# Designing a minibinder against a cupin type-2 domain-containing protein from Chloroflexota

Target sequence (possibly one domain of the protein): MTEHTYLRTHDLAAEHLLIDLGEAVTELHGLVPDSQDRSAVTLVKQGGLSVVLTHLHAGGTLAEHSAPGATTVQVLDGHVRIRVGDDTIEVPAGRLVAFDARVRHSVEALEDSVLLLTLAQAPA

Starting binder: QTELTIRDFNLGFFQGKNDYIDVYLIDDKGKEYPFHVDKSEVKEDPDYLTYTLNVKDVPPGTYEVAAVFRSPDPKYRVQIEDGIEADKVTVN

Co-folded model of the target and the binder:
């Protein structure tokens, strides 16, 4: 089989990195040819910083989770619903939600959506 | 060393009990050592996923990690490259 078994096509860490998010979305869709409920690729993994690009079809979800440090969910395209405890937050494109460490949340896409997840870890 | 413990962020990618992770340890020459980890073998905490790899046949050294989340239902496919807090892991 000639297909790559994982999506890493660039360095995840360097003294500096330039990521073109439009190109990254296009590459993600090209490397996963069937329409899927979800797809994701790590763009940066360096020094306690993680940046993950995620595509959710309408109805797709990220199950409830948290992180050991602060996180953001930024909506680049589409519209998601985020559950935090008893609260529900609707987040259209152009908005971002930040979470403190260990705050549990889940995500549901109300339409096809592209998310940028950023995670900051506590120092080792 | 026969086992290597991996700890990665829980980003909510698991959908069902039959999901699994295809894990790759990748050396500095690009050689891949593949592993299959069923969801049932993963310790799931709210902020971390923890699992072990049988590294008996993996030479000592430093490796990048790629973890690809998969589901037996073809419409639930998630691929993540690099599944640990640190840049690389070490097999002793």
């Amino acid at each position: 089989m000639t297909e790559h078994t994982y999506l890493r096509t660039h360095d995840l860490a360097a003294e500096h990195l330039l990521i073109d998010l439009g190109e990254a979305v296009t590459e993600l869709h090209g490397l996963v040819p069937d329409s899927q409920d979800r797809s994701a690729v790590t763009l940066v993994k360096q020094g306690g910083l993680s940046v993950v690009l995620t595509h959710l079809h309408a109805g797709g979800t990220l199950a409830e989770h948290s992180a050991p440090g602060a996180t953001t969910v930024q909506v680049l395209d589409g519209h998601v619903r985020i559950r935090v405890g008893d609260d529900t937050i609707e987040v259209p494109a152009g908005r971002l939600v930040a979470f403190d460490a260990r705050v549990r949340h889940s995500v549901e896409a109300l339409e096809d959506s592209v998310l940028l997840l950023t995670l900051a870890q506590a120092p080792a | 060393q026969t086992e290597l413990t991996i700890r990665d962020f829980n980003l909510g990618f698991f959908q069902g009990k039959n999901d699994y992770i295809d894990v790759y340890l990748i050396d500095d020459k690009g050689k891949e050592y593949p592993f299959h980890v069923d969801k049932s073998e993963v310790k799931e905490d709210p902020d971390y996923l923890t699992y072990t790899l049988n590294v008996k046949d993996v030479p000592p050294g430093t490796y990048e990690v790629a973890a690809v989340f998969r589901s037996p239902d073809p419409k639930y496919r998630v691929q993540i490259e690099d599944g640990i807090e640190a840049d690389k892991v070490t097999v002793n």

All structures here are predicted, and every effect on binding is a model's judgment of the interface rather than a measurement.

## E64D, I80K and E85D

Binder Glu64 forms a salt bridge with target Arg8, while Ile80 grazes target Ala40 and Thr42, and Glu85 target Lys45 and Gln121. By the model, the design is about as likely to bind as its parent, the best design so far, which stays. The shorter Asp64 loses the bridge and Lys80 gains backbone hydrogen bonding with target Ala40, changes that may offset each other.

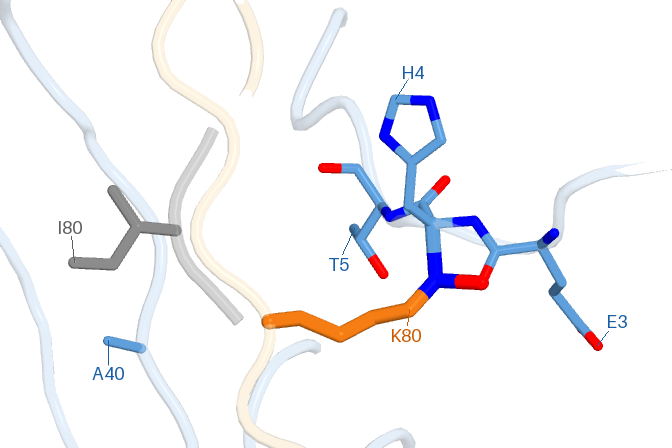
I80K near target Thr5 and Ala40, with the old side chain gray, the new one orange and target residues blue. Only one of the repeated predictions is pictured each time, with dashes for its possible hydrogen bonds; some don't hold up in repeat predictions, and the text doesn't count them.

## F9N and L11F

On the binder's first strand, Phe9 packs on target Pro68, Leu119 and Gln121; nearby Leu11 rests on target Val52. The model finds this design far less likely to bind, and it is dropped. Phe11 reaches target Leu117, but Asn9 trades its packing for backbone hydrogen bonds and the binder shifts. Either a bare hydrophobic patch or crowding by Phe11 could be responsible.

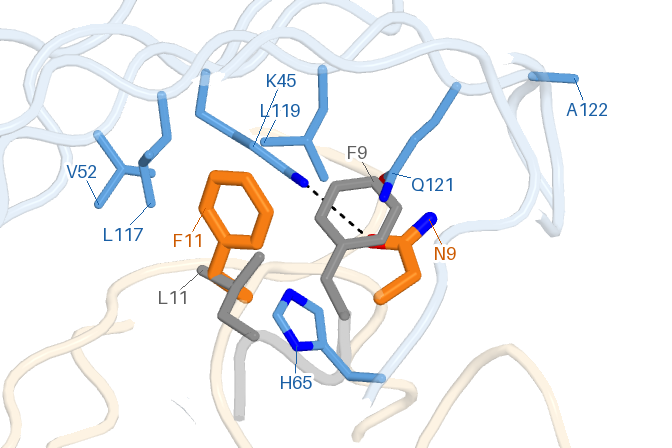
F9N and L11F with target Val52, Leu117, Leu119 and Gln121.

## F13V, K75A and I84R

All three sit in binder loops. Phe13 packs on target Ala40 and Leu62, while Lys75 and Ile84 bond through their backbones to target Asp37 and Lys45, respectively. The predicted chance of binding hardly moves, so the parent stays. Val13 keeps a backbone bond to target Arg38 but loses the packing, and the other two bonds go. A new salt bridge from binder Asp87 to target Arg8 may compensate.

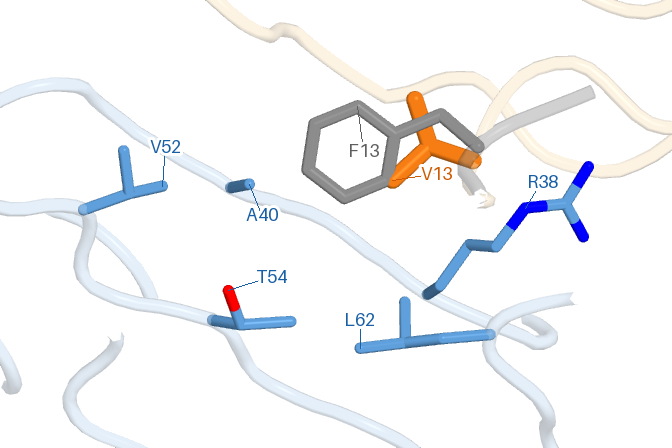
F13V with target Arg38, Ala40 and Leu62.

## D8L and Q79D

Binder Asp8 has no stable contact, and Gln79 only brushes target Ala40. The model sees little difference, and neither mutation is kept. Leu8 stays free and Asp79 makes only glancing contacts, so little is exchanged.

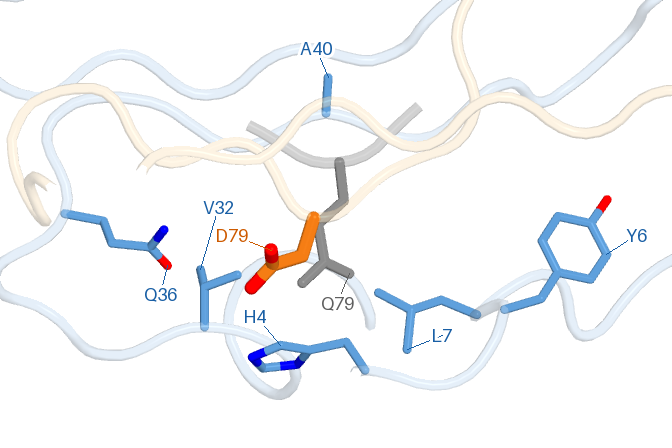
Q79D near target His4, Leu7, Gln36 and Ala40.

## L11M and G12F

Binder Leu11 packs on target Val52, and Gly12 pairs backbone to backbone with target Ala63. Binding becomes less likely by the model, and the parent stands. Met11 scarcely reaches Val52. Phe12 gives up Ala63, bonds to target Arg38 and lies on target His65, while binder Asn10 and Phe13 lose their packing. A side chain at position 12 may force the loop to rearrange.

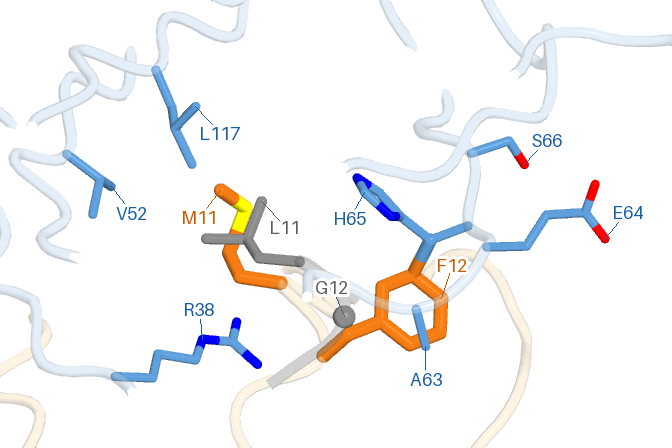
G12F and L11M with target Arg38, Val52, Ala63 and His65.

## A66L, V78G and Q79F

Binder Ala66 packs on target Tyr6 and Val78 on target Arg38; Gln79 skims target Ala40. This design is more likely to bind, by the model, and becomes the parent. Leu66 stays on Tyr6 and Gly78 makes only light contact. Phe79 packs on target Glu3 and Leu31, and its backbone pairs with Arg38 and Ala40. Joining the target's strand edge is a plausible source of the gain, though no mutation is isolated.

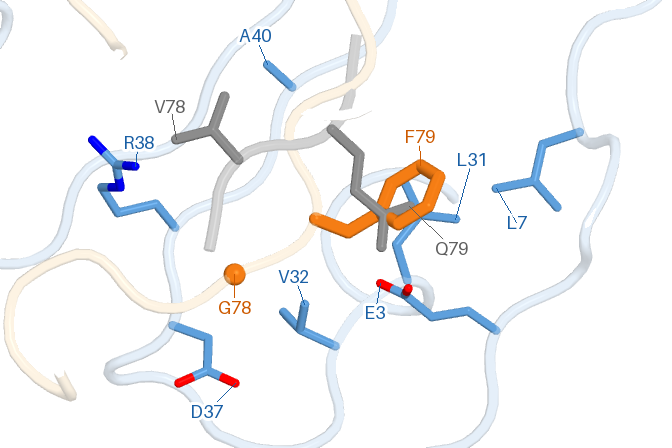
Q79F and V78G with target Glu3, Leu31, Arg38 and Ala40.

## F9Y, G12A and I84R

Binder Phe9 covers target Pro68, Leu119 and Gln121, while Gly12 and Ile84 make backbone bonds to target Ala63 and Lys45, respectively. The model rates binding less likely, so the design is set aside. The binder shifts, Tyr9 leaves Leu119 and hydrogen-bonds to Gln121, and Arg84 loses its bond. Ala12 swaps contacts just as Phe12 did, suggesting that even a methyl group disturbs this loop.

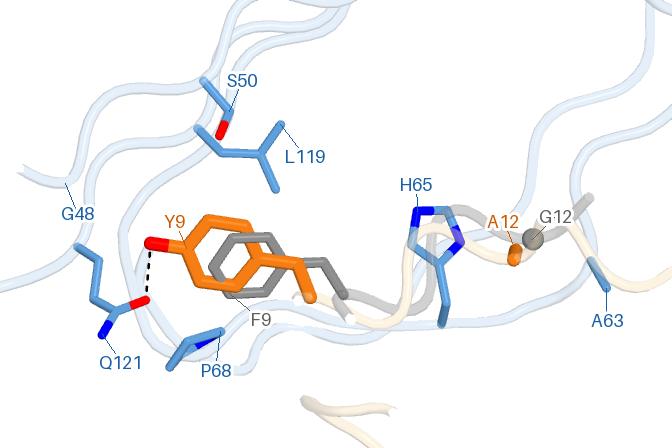
F9Y and G12A with target Ala63, His65, Pro68, Leu119 and Gln121.

## A67S and I84G

Binder Ala67 makes no lasting target contact, and the backbone of Ile84 bonds to target Lys45. Predicted binding becomes more likely, and both mutations carry forward. Ser67 stays off the target and Gly84 only grazes Lys45, so their own contacts do not explain the gain. The effect may be indirect: binder Glu32 now bridges to target Arg8, and Glu81 bonds to the backbone of target Tyr6.

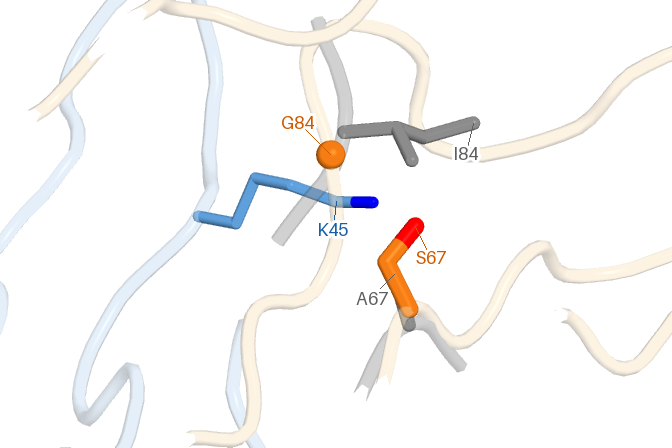
I84G and A67S, with target Lys45.

## D22K and F79I

Binder Asp22 has no regular partner; Phe79 packs on target Leu31 and pairs with the Arg38 and Ala40 backbones. The design is about equally likely to bind, by the model, and is not adopted. Lys22 merely brushes target Glu3. Ile79 keeps the pairing and packs on target Val32, so a branched hydrophobic residue apparently serves as well as the ring.

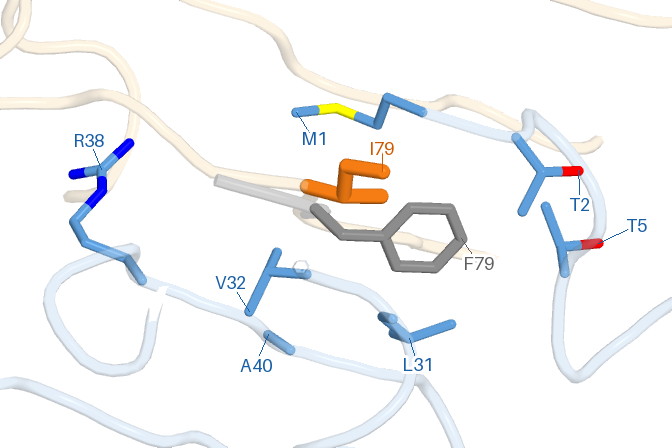
F79I with target Leu31, Val32, Arg38 and Ala40.

## F13W and E81S

Binder Phe13 sits on target Ala40, Thr54 and Leu62. Glu81 packs on target Thr5, Leu7 and Val41, bonds to the Tyr6 and Leu7 backbones, and pairs with Ala40 and Thr42. The modelled likelihood of binding falls, and the parent is retained. Trp13 preserves the old contacts, but Ser81 keeps only the Ala40 pairing. Serine may be too small here, although strain from tryptophan cannot be excluded.

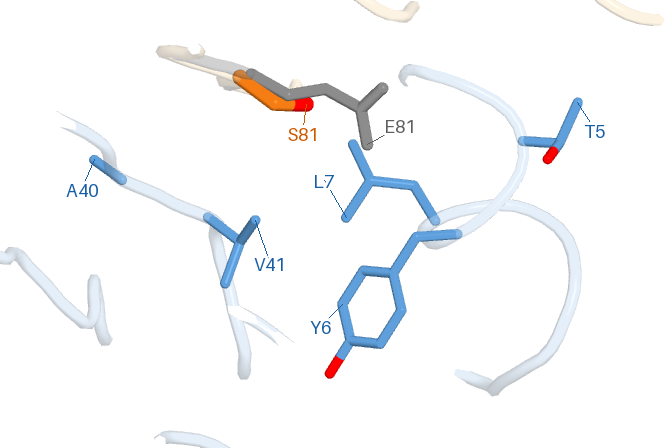
E81S with target Thr5, Tyr6, Leu7, Ala40 and Val41.

## L66A and G83P

Binder Leu66 now packs on target Leu7, and the Gly83 backbone bonds to target Lys45. The model calls this a draw, leaving the parent in place. Ala66 settles on target Tyr6. Pro83 loses the Lys45 bond, but the backbone of binder Asp82 takes it over, which may explain the tolerance.

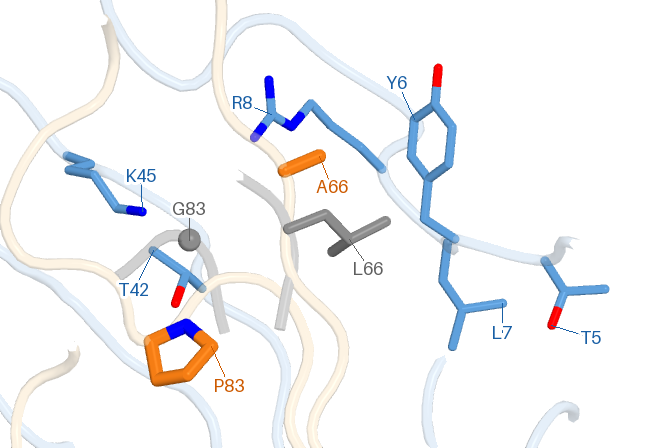
L66A and G83P with target Tyr6, Leu7, Thr42 and Lys45.

## R77E and E85Y

Binder Arg77 forms salt bridges with target Asp34 and Asp37 and pairs with the Arg38 backbone; Glu85 lightly touches target Lys45 and Gln121. The pair makes binding less likely in the model and is discarded. Tyr85 packs on and bonds to Gln121, but Glu77 loses the bridges and the pairing. The acidic target loop probably repels a carboxylate.

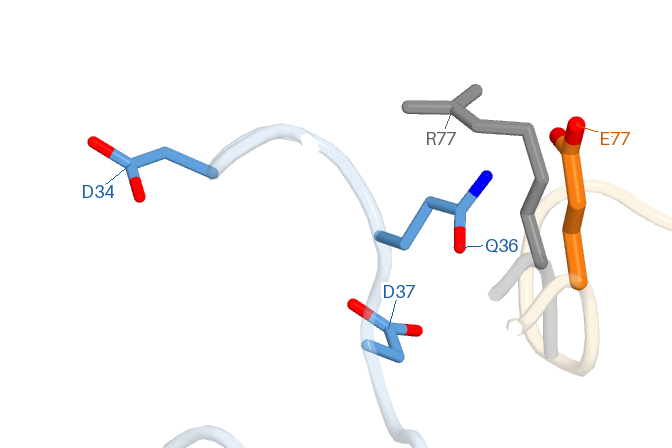
R77E with target Asp34, Gln36 and Asp37.

## F13H, Q15Y and K75M

Binder Phe13 packs on target Ala40, Thr54 and Leu62. Gln15 bonds to target Thr61 and packs on Ala63, while Lys75 grazes target His57. By the model, binding is far less likely, and none is kept. Tyr15 engages target Arg38 and Thr61, Met75 does little, and His13 nearly loses contact. Burying polar histidine may be costly, but Val13 lost packing without an overall penalty, so Tyr15 could share the blame.

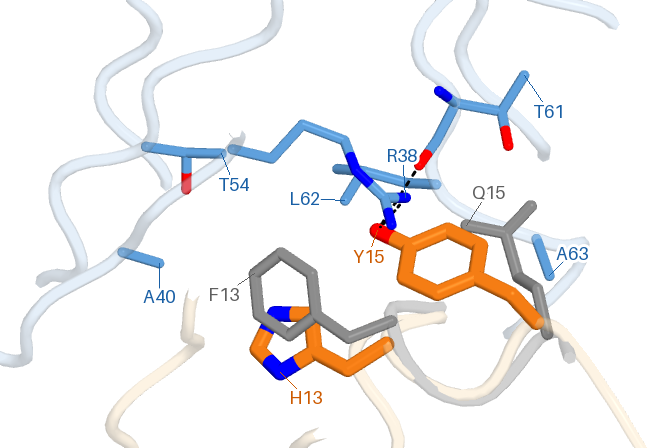
Q15Y and F13H with target Arg38, Ala40, Thr61 and Leu62.

## G12M, I26L and F79H

Binder Gly12 pairs with target Ala63, Ile26 has no steady partner, and Phe79 packs on target Leu31 while pairing with Arg38 and Ala40. This combination is far less likely to bind, by the model, and is abandoned. The binder shifts, and Met12 repeats the swap of Ala63 for Arg38 and His65. Leu26 skims target Tyr6; His79 gains packing but loses the Arg38 pairing. Disturbing the loop and strand together may explain the large drop.

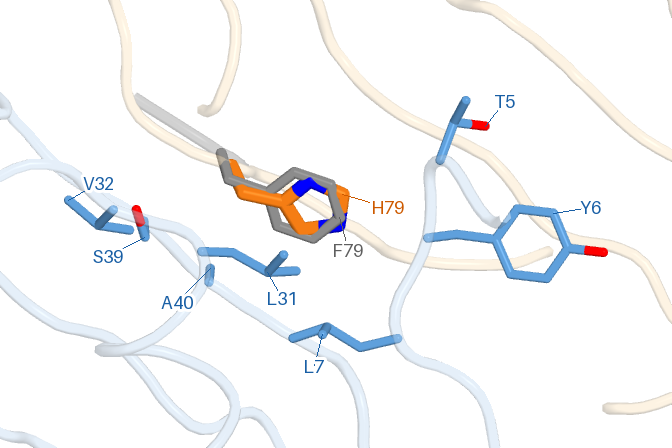
F79H with target Tyr6, Leu7, Leu31, Ser39 and Ala40.

## G30E, E81L and G83P

Binder Gly30 makes no regular contact. Glu81 reaches target Thr5, Tyr6, Leu7 and Val41 and pairs with Ala40 and Thr42, while Gly83 bonds to target Lys45. The model judges the design more likely to bind, making it the new parent. Glu30 stays free, and binder Asp82 again takes over the Lys45 bond. Leu81 keeps the strand pairing and Val41 packing but releases the target's N-terminal stretch. Leucine may fit beside Val41 without the cost of burying a charge, though its effect is not isolated.

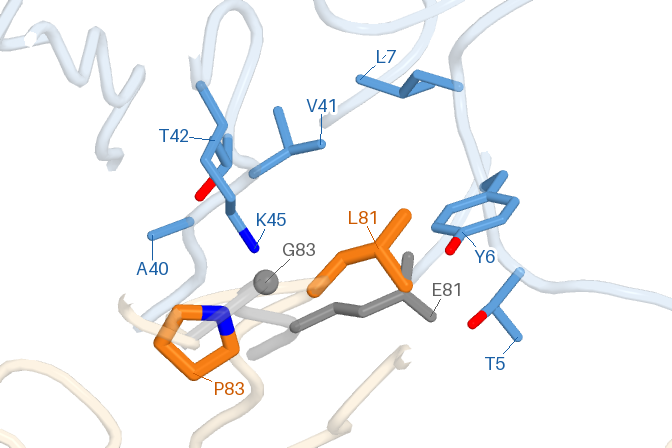
E81L and G83P with target Ala40, Val41, Thr42 and Lys45.

## F79Q, L81E and G84A

Binder Phe79 and Leu81 pack on target Val32 and Val41, respectively, and pair with that Val41 strand; Gly84 now bonds to target Lys45. The predicted chance of binding drops, so the parent stays. The backbone bonds survive, and Gln79 and Glu81 add bonds to the target's N-terminal backbone. These apparently do not repay the loss of hydrophobic side chains, although Ala84 may also contribute.

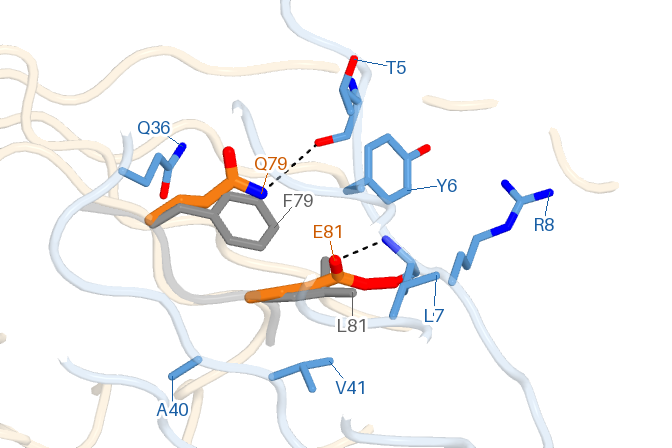
L81E and F79Q with target Thr5, Tyr6, Leu7, Ala40 and Val41.

## P46S, L81F and D87S

Binder Pro46 pairs with target Ser66 and packs on Arg104, Leu81 rests on target Val41, and Asp87 on target Lys45. Binding is neither more nor less likely, by the model, and the parent is unchanged. Ser46 trades Arg104 for added bonding to Ser66, and Ser87 loosens from Lys45. Phe81 keeps the pairing and also reaches target Tyr6 and Leu31, suggesting room for a larger hydrophobic residue.

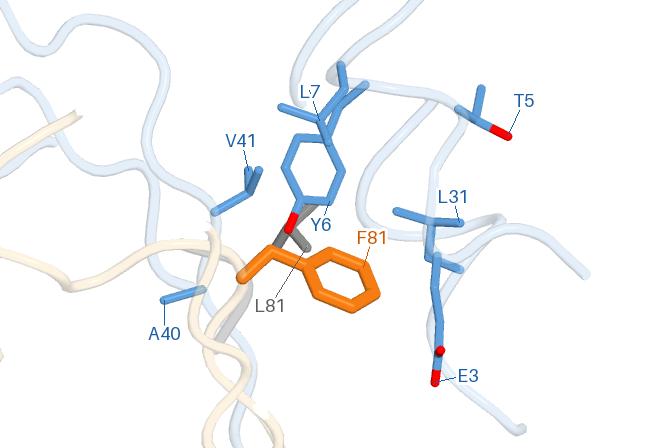
L81F with target Tyr6, Leu31, Ala40 and Val41.

## R77Y, D82Q and A86E

Binder Arg77 holds target Ser35, Asp37 and Arg38. Asp82 forms a salt bridge with target Lys45, which Ala86 only brushes. The model makes this design less likely to bind, and it is passed over. Tyr77 moves to target Val32 and Gln36, Gln82 merely packs on Lys45, and Glu86 adds little. Binder Phe79 and Leu81 lose some pairing, suggesting that the charged residues at either end steady the strand.

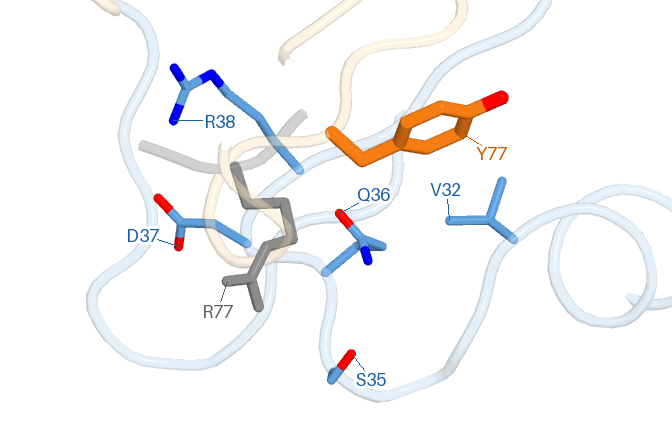
R77Y with target Val32, Ser35, Gln36, Asp37 and Arg38.

## What this target wants from a binder

The best design carries G30E, A66L, A67S, V78G, Q79F, E81L, G83P and I84G. By the model, it is far more likely to bind than the start, with a confidently predicted interface.

Final binder: QTELTIRDFNLGFFQGKNDYIDVYLIDDKEKEYPFHVDKSEVKEDPDYLTYTLNVKDVPPGTYEVLSVFRSPDPKYRGFILDPGEADKVTVN

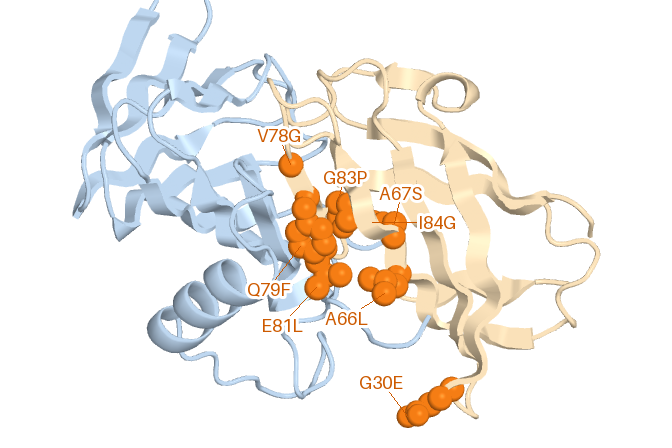
The final complex, with the target pale blue, the binder pale orange and mutated side chains as orange spheres.

The predictions favor a binder strand paired with target Arg38, Ala40 and Thr42. It does best with hydrophobic residues at binder positions 79 (Phe or Ile) and 81 (Leu or Phe), against target Val32 and Val41. At its ends, they favor Arg77 by the target's acidic loop and Asp82 by target Lys45, followed by a loop with Gly84.

Elsewhere, they favor binder Phe9 over target Pro68 and Leu119, and Gly12 paired with target Ala63. Binder Phe13 covers target Ala40, Thr54 and Leu62, though a design with valine there is tolerated, and Gln15 bonds to target Thr61.

The modelled results argue against any side chain at binder position 12, polar groups at 9 or 13, replacing Arg77, and returning 79 and 81 to polar residues. Since the mutations come in groups, these preferences remain inferences.